# Nanobody variants against NusB

The target is transcription antitermination protein NusB from Gammaproteobacteria.

Target sequence: MSNPRRQARRLAMQGLYQIQITGYESDGVLKQFLSGEYIGNADIPYFKELLTNVDKEESSLWKLVEPFLDRPVREIDPVERAILLIGSYEMAHRLDIPFRVVIAEGIELAKEFGAAESYRYVNSILDALKSYRDSDN

Starting nanobody, numbered sequentially along the chain: EVQLVESGGGVVQPGGSLRLSCAASGFTISEYDMYWYRQAAGIERELIASIFFFGIKNYVDSVKGRFTISRDNSENTMYLQMNSLRAEDTGLYYCAASRFFAPGALYYWGQGTLVTVSS

The predicted pose of the binder on its target:
Amino acid sequence: MSNPRRQARRLAMQGLYQIQITGYESDGVLKQFLSGEYIGNADIPYFKELLTNVDKEESSLWKLVEPFLDRPVREIDPVERAILLIGSYEMAHRLDIPFRVVIAEGIELAKEFGAAESYRYVNSILDALKSYRDSDN
Amino acid sequence: EVQLVESGGGVVQPGGSLRLSCAASGFTISEYDMYWYRQAAGIERELIASIFFFGIKNYVDSVKGRFTISRDNSENTMYLQMNSLRAEDTGLYYCAASRFFAPGALYYWGQGTLVTVSS
Repeated sequence: MSNPRRQARRLAMQGLYQIQITGYESDGVLKQFLSGEYIGNADIPYFKELLTNVDKEESSLWKLVEPFLDRPVREIDPVERAILLIGSYEMAHRLDIPFRVVIAEGIELAKEFGAAESYRYVNSILDALKSYRDSDN
Repeated sequence: EVQLVESGGGVVQPGGSLRLSCAASGFTISEYDMYWYRQAAGIERELIASIFFFGIKNYVDSVKGRFTISRDNSENTMYLQMNSLRAEDTGLYYCAASRFFAPGALYYWGQGTLVTVSS
């Protein structure tokens, strides 16, 4: 049974995936989730934060991630792209979340939704992003 | 060899209902994003309903509340329940399937089933 924040991350990944595939607006996707039976036990404020802010900040987030990628963003599976965007958002903007939690949650999303080896790729990239937190002593 | 076969099209009066089926072979529909598109004469094909591999559904505004996409994984078949049909719903209805993997995406299309809404 997922905790409310894990469920929020699941919904955010699914919402970002939909946006990539369909071109739908994030507001419309958000309304669909909030009006349906998909919400479950999600932390709704956190789901809203993730979906809207990751979508809004996508270009900035890719600038953070791209130095660590071994291929262009367009060659990354849409599930992996969504997970990396969420993880990079948390790594950069949610300093209250330990980086080990960010990485572990990204791995769990990749295991649930990604291809067989997606979790290894997600782990590698998100682990590299922890360097952005190293400057705080 | 992948195959999608639509059925259930026909002639119906405004306000009526139809249920379209899309039987899939050569792949497992629960692993793919599945779609319904429609094409009216002289207009490009439009996406009207989606069911993603993780089970979430989405619709364009013009069909929300009237159409319901669903799937039966045990029969490897997707459905579109169309209620409160209108003349502008007339067209050729296609099912489609895709799942993105890097690199490349796979797209499969059915041949379509005709829906005519006329008084």

All structures and binding outcomes here are computer predictions, not measurements.

## 1. F53L

Which direction does predicted binding move with F53L in CDR2?

Result: Sharply downward. The binder's Phe53 rests against target Tyr17, Val79 and Phe113, and with leucine there the complex cannot be modelled reliably. Leucine is also hydrophobic, so the ring's size or flatness probably matters. The starting design remains the parent, the best design so far, on which the next candidate is built.

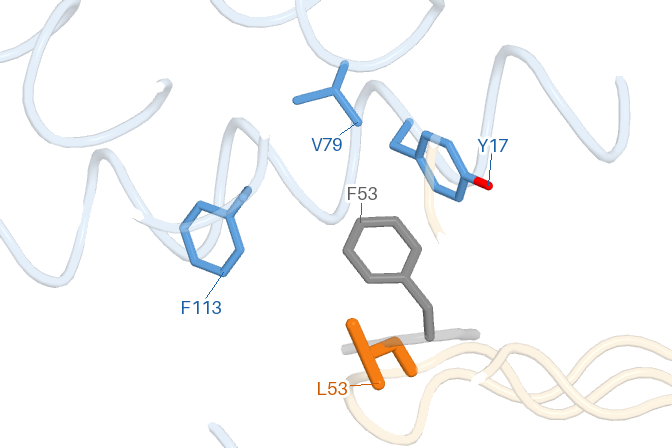
F53L beside target Tyr17, Val79 and Phe113, with the old side chain gray, the new one orange and target residues blue. Here and below, any dashes link polar atoms that lie close in one sampled model; the description keeps to bonds found in a majority of the models.

## 2. F53Y and F54L

What do F53Y and F54L together do to predicted affinity for NusB?

Result: They lower it greatly, and both are dropped. The parent's neighboring CDR2 rings share target Tyr17 and Phe113, with Phe54 also reaching Gln14. The candidate has no dependable placement on the target, and the fault could lie with the added hydroxyl, the lost ring or both.

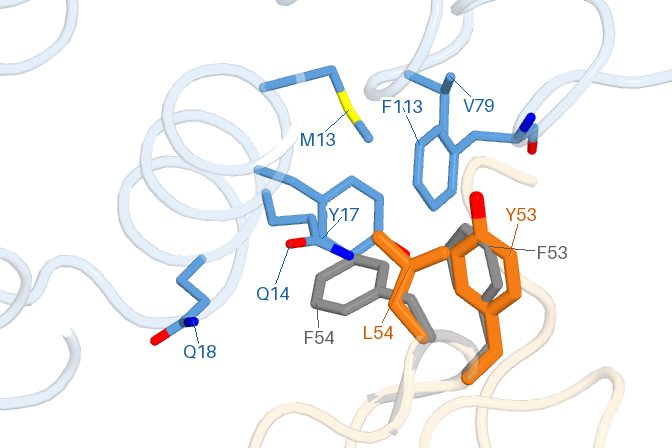
F53Y and F54L laid onto the parent's pose, with target Met13, Gln14, Tyr17, Gln18, Val79 and Phe113.

## 3. K57T and A105W

Should the candidate with K57T in CDR2 and A105W in CDR3 be considered a downgrade from the parent?

Result: No, it is a predicted upgrade and becomes the parent. Thr57 keeps the backbone hydrogen bonds to target Gln32 and Tyr38 and adds a side-chain bond to Tyr38. Trp105 lies against target Ile21 and Pro78, a nonpolar patch suited to a broad ring, where alanine has no lasting contact.

Elsewhere, the binder's Leu47 now meets target Thr22, and its Phe100 meets target Glu75 and Ile76. The swaps arrive together, so this comparison credits neither alone.

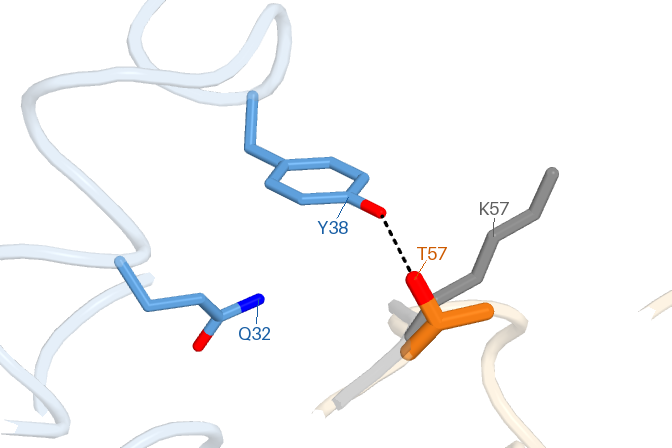
K57T with target Gln32 and Tyr38.

## 4. P103G

Is predicted binding impaired by P103G in CDR3?

Result: Not at all; it is enhanced, and the swap is carried forward. Pro103 sits against target Glu75, whereas glycine only grazes Arg74 and Glu75, and the binder's Leu47 loses target Thr22. These contacts do not explain the gain, though glycine may let the loop settle more comfortably.

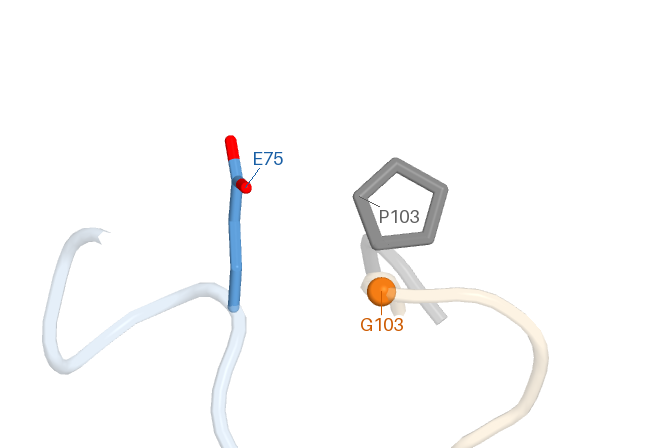
P103G near target Glu75.

## 5. F100S

Which way does modelled binding go with F100S in CDR3?

Result: Steeply down, so the parent stands. Phe100 spans the target from Glu75 through Ile76 and Asp77 to Pro78. Serine keeps Pro78 and forms a hydrogen bond to Asp77, which apparently cannot make up for the surface the ring covers.

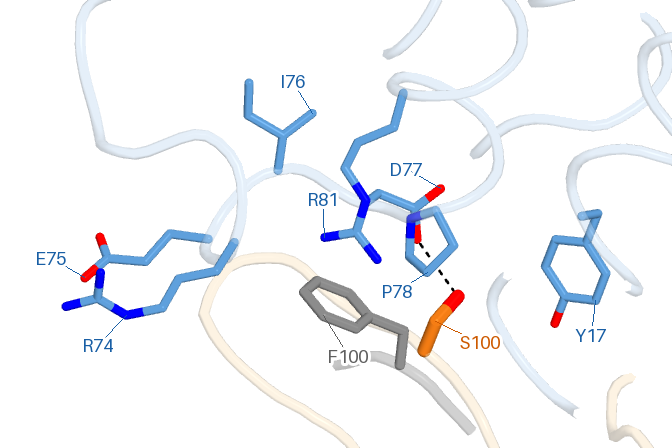
F100S among target Tyr17, Arg74 through Pro78, and Arg81.

## 6. F53I and G103H

What does pairing F53I in CDR2 with G103H in CDR3 do to computed affinity?

Result: It lowers it severely, and neither swap is kept. In the parent, Phe53 touches target Tyr17 and Val79, while Gly103 skims target Arg74 and Glu75. No trustworthy complex emerges for the candidate. Losing the ring is a plausible cause, given F53L, but the histidine may contribute.

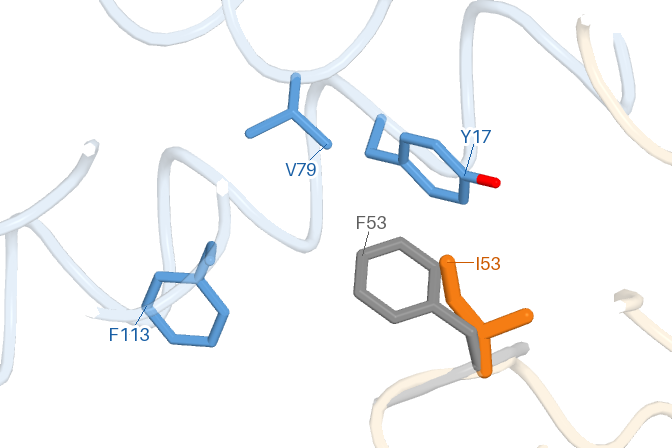
F53I with target Tyr17, Val79 and Phe113.

## 7. N58A

Does N58A in CDR2 count as a step down from the parent?

Result: No, it is a predicted step up, giving a new parent. Asn58 hydrogen-bonds to target Gln18 and Gln32 and leans on Tyr24 and Gln32. Alanine simply nestles against Gln18, and the binder's Leu47 regains target Thr22. Polar groups must shed water to pair up, so the lost bonds may be worth less than the fit of a smaller side chain.

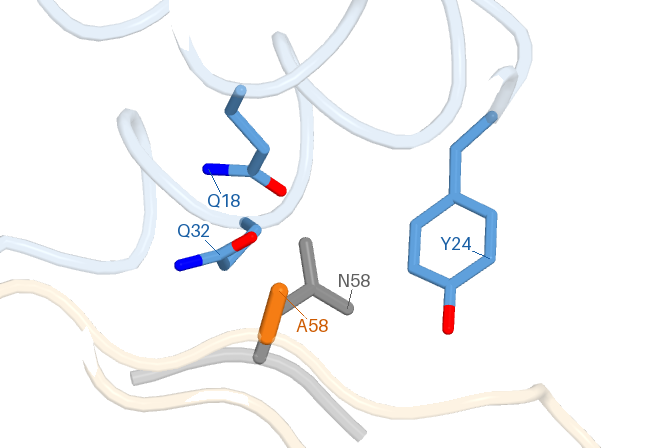
N58A with target Gln18, Tyr24 and Gln32.

## 8. F54L

Is modelled binding impaired by F54L alone?

Result: Yes, badly, and the parent keeps Phe54. This CDR2 ring contacts target Gln14, Tyr17 and Phe113, but leucine retains only Phe113. It seems too small to bridge these helical residues.

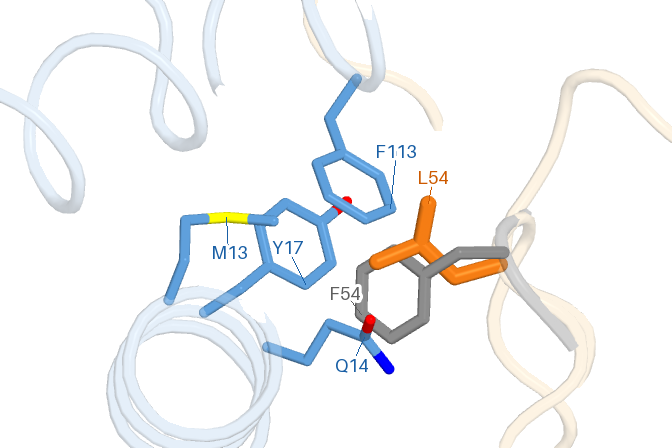
F54L with target Met13, Gln14, Tyr17 and Phe113.

## 9. F100N

In which direction does F100N in CDR3 move predicted binding?

Result: Far downward, so it is discarded. Asparagine holds on to target Pro78 but gives up Glu75, Ile76 and Asp77. An added contact between the binder's Phe53 and target Phe113 does not compensate. As with serine, a smaller polar group appears a poor substitute for the ring.

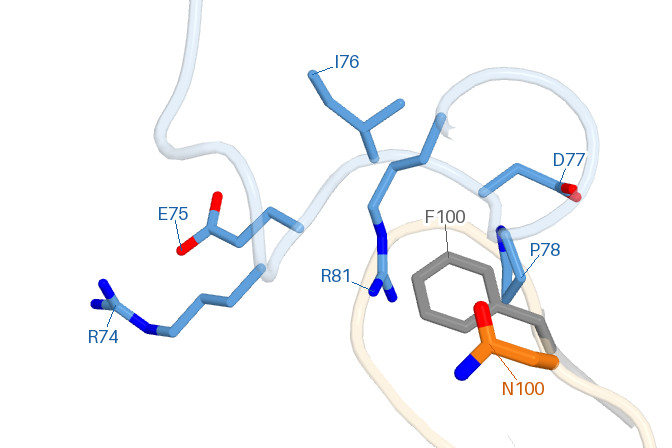
F100N beside target Arg74 through Pro78 and Arg81.

## 10. F53W and W105R

What happens to expected affinity with F53W in CDR2 and W105R in CDR3?

Result: It falls a long way, and the parent is unchanged. Trp53 meets target Phe113 in place of Tyr17 and Val79. Arg105 keeps target Ile21 and hydrogen-bonds to Tyr17, but loses Pro78. Excess bulk at 53 or a charge beside the nonpolar patch could each be responsible.

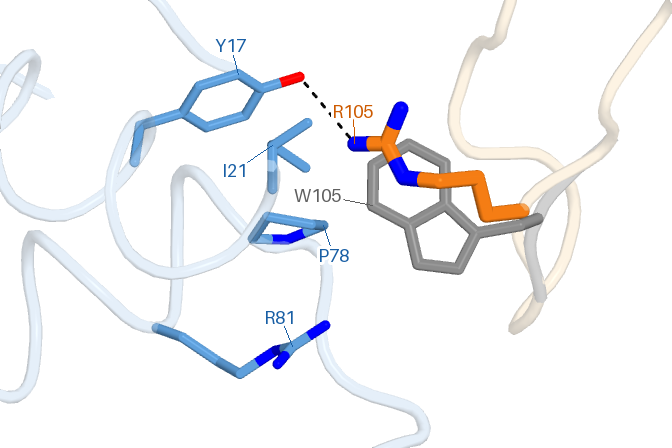
W105R with target Tyr17, Ile21, Pro78 and Arg81.

## 11. Y59F

Should Y59F in CDR2 be regarded as a downgrade?

Result: No, it is predicted to be essentially a lateral move, and the parent stays. Either ring only brushes target Tyr24, suggesting that the hydroxyl does little there. The binder's Phe53 picks up target Phe113 without evident benefit.

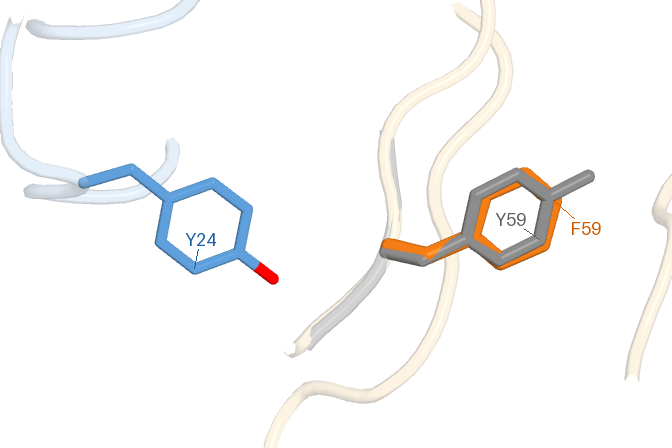
Y59F near target Tyr24.

## 12. W105Y

Does W105Y in CDR3 weaken predicted binding?

Result: No, it is preserved, though the parent retains tryptophan. Tyrosine covers the same target residues, Ile21 and Pro78, so a single aromatic ring seems enough for this patch.

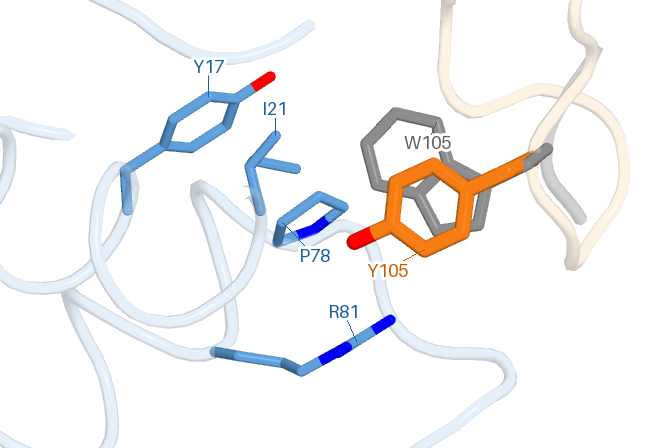
W105Y with target Tyr17, Ile21, Pro78 and Arg81.

## 13. T57N

Where does computed binding move with T57N in CDR2?

Result: Nowhere much; it stays about flat, and Thr57 remains. Asparagine loses the side-chain hydrogen bond to target Tyr38 while the backbone bonds to Gln32 and Tyr38 persist. The extra bond therefore looks dispensable.

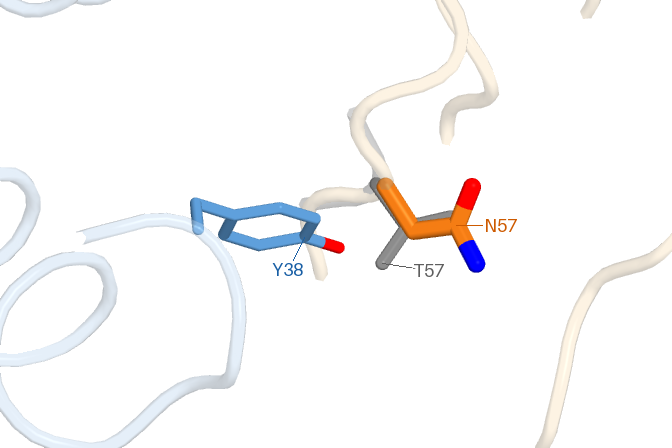
T57N beside target Tyr38.

## 14. Y35F

What does Y35F in CDR1 do to predicted affinity?

Result: It leaves it about the same and is not adopted. Both rings press against target Ile21, a nonpolar contact that should not need a hydroxyl. The binder's Phe53 again gains target Phe113 to no clear effect.

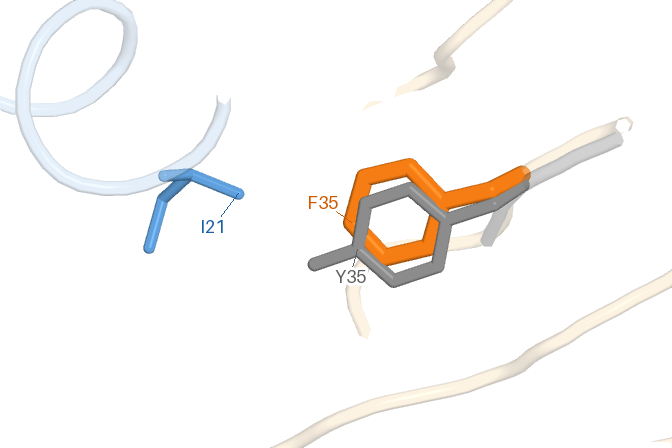
Y35F beside target Ile21.

## 15. Y107F

Is the candidate with Y107F in CDR3 a downgrade from the parent?

Result: No, the prediction is a sideways step, and the parent holds. Neither side chain makes sustained contact with NusB, which probably explains the indifference.

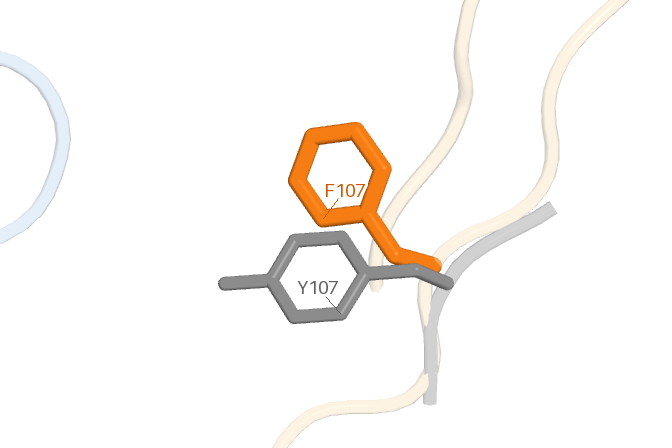
Y107F, with no target residue close enough to be drawn.

## 16. D33Y and I56V

Is expected binding impaired by D33Y in CDR1 together with I56V in CDR2?

Result: Yes, heavily, and both are set aside. Asp33 touches and hydrogen-bonds to target Tyr17, while Ile56 fits against target Gln14, Phe33 and Tyr38. The candidate's position on NusB is too uncertain to read contacts from. Either the bulky ring at 33 or the shorter side chain at 56 might do the damage.

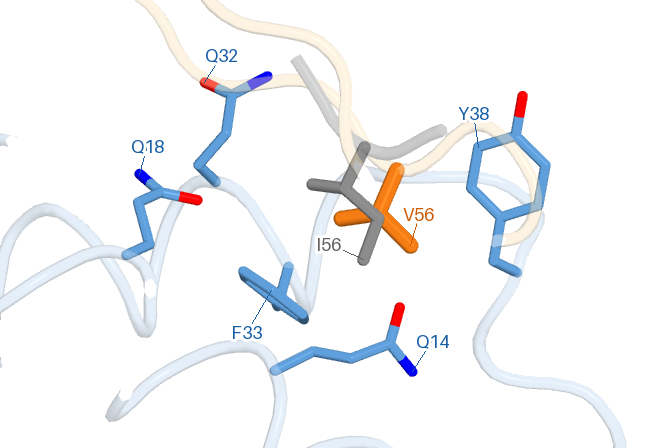
I56V with target Gln14, Gln18, Gln32, Phe33 and Tyr38.

## 17. W105G

Which direction does modelled binding take with W105G in CDR3?

Result: Strongly downward, so Trp105 stays. Glycine has no side chain to cover target Ile21 and Pro78. The binder's Phe100 gains target Ile21 but loses Glu75 and Ile76, and its Ala58 parts from target Gln18. A ring at 105 may thus both cover its own patch and help position other contacts.

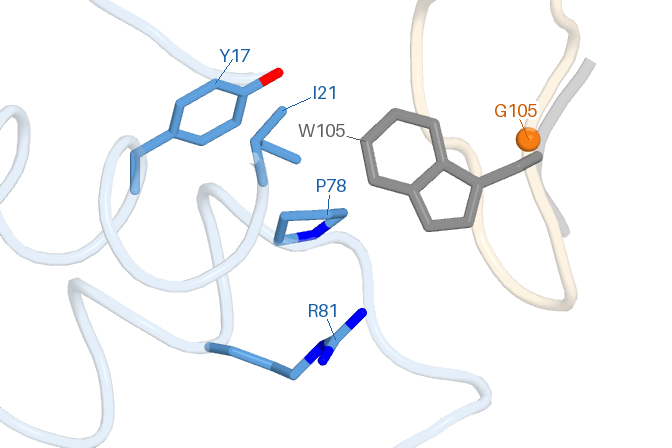
W105G with target Tyr17, Ile21, Pro78 and Arg81.

## What does NusB want from a binder?

The best design overall is candidate 7, which carries K57T, N58A, P103G and A105W. It is predicted to bind far better than the start, and its interface is modelled with confidence.

Final sequence: EVQLVESGGGVVQPGGSLRLSCAASGFTISEYDMYWYRQAAGIERELIASIFFFGITAYVDSVKGRFTISRDNSENTMYLQMNSLRAEDTGLYYCAASRFFAGGWLYYWGQGTLVTVSS

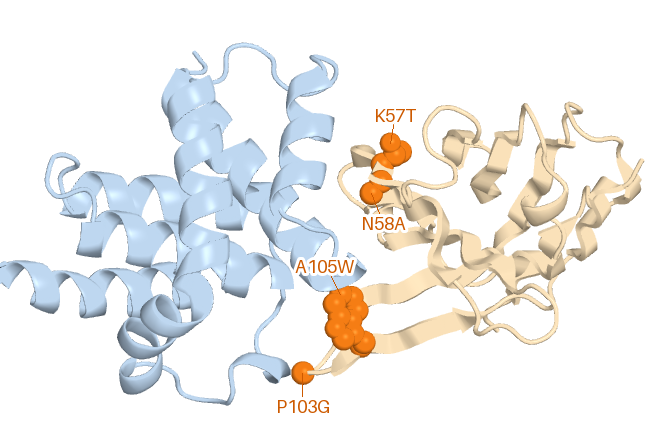
The whole final complex, with the target pale blue, the binder pale orange and side chains that differ from the start as orange spheres.

The predictions favor aromatic coverage of two areas. In CDR2, Phe53 and Phe54 cover the surface around target Tyr17, Val79 and Phe113, and leucine serves poorly at either position. In CDR3, they favor Phe100 along target Glu75 to Pro78, and tryptophan or tyrosine at 105 over target Ile21 and Pro78.

Around these rings, they prefer alanine to asparagine at 58 and glycine to proline at 103. Position 57 bonds through its backbone and accepts threonine or asparagine, while the tyrosine hydroxyls at 35, 59 and 107 appear optional. The binder's Asp33 and Ile56 are worth keeping, although they are only changed as a pair, and its Phe52 contacts target Tyr17, Gln18 and Ile21 but goes untested.

The predictions argue against trading the rings at 53, 54, 100 or 105 for smaller nonaromatic side chains, even where the trade brings a new hydrogen bond.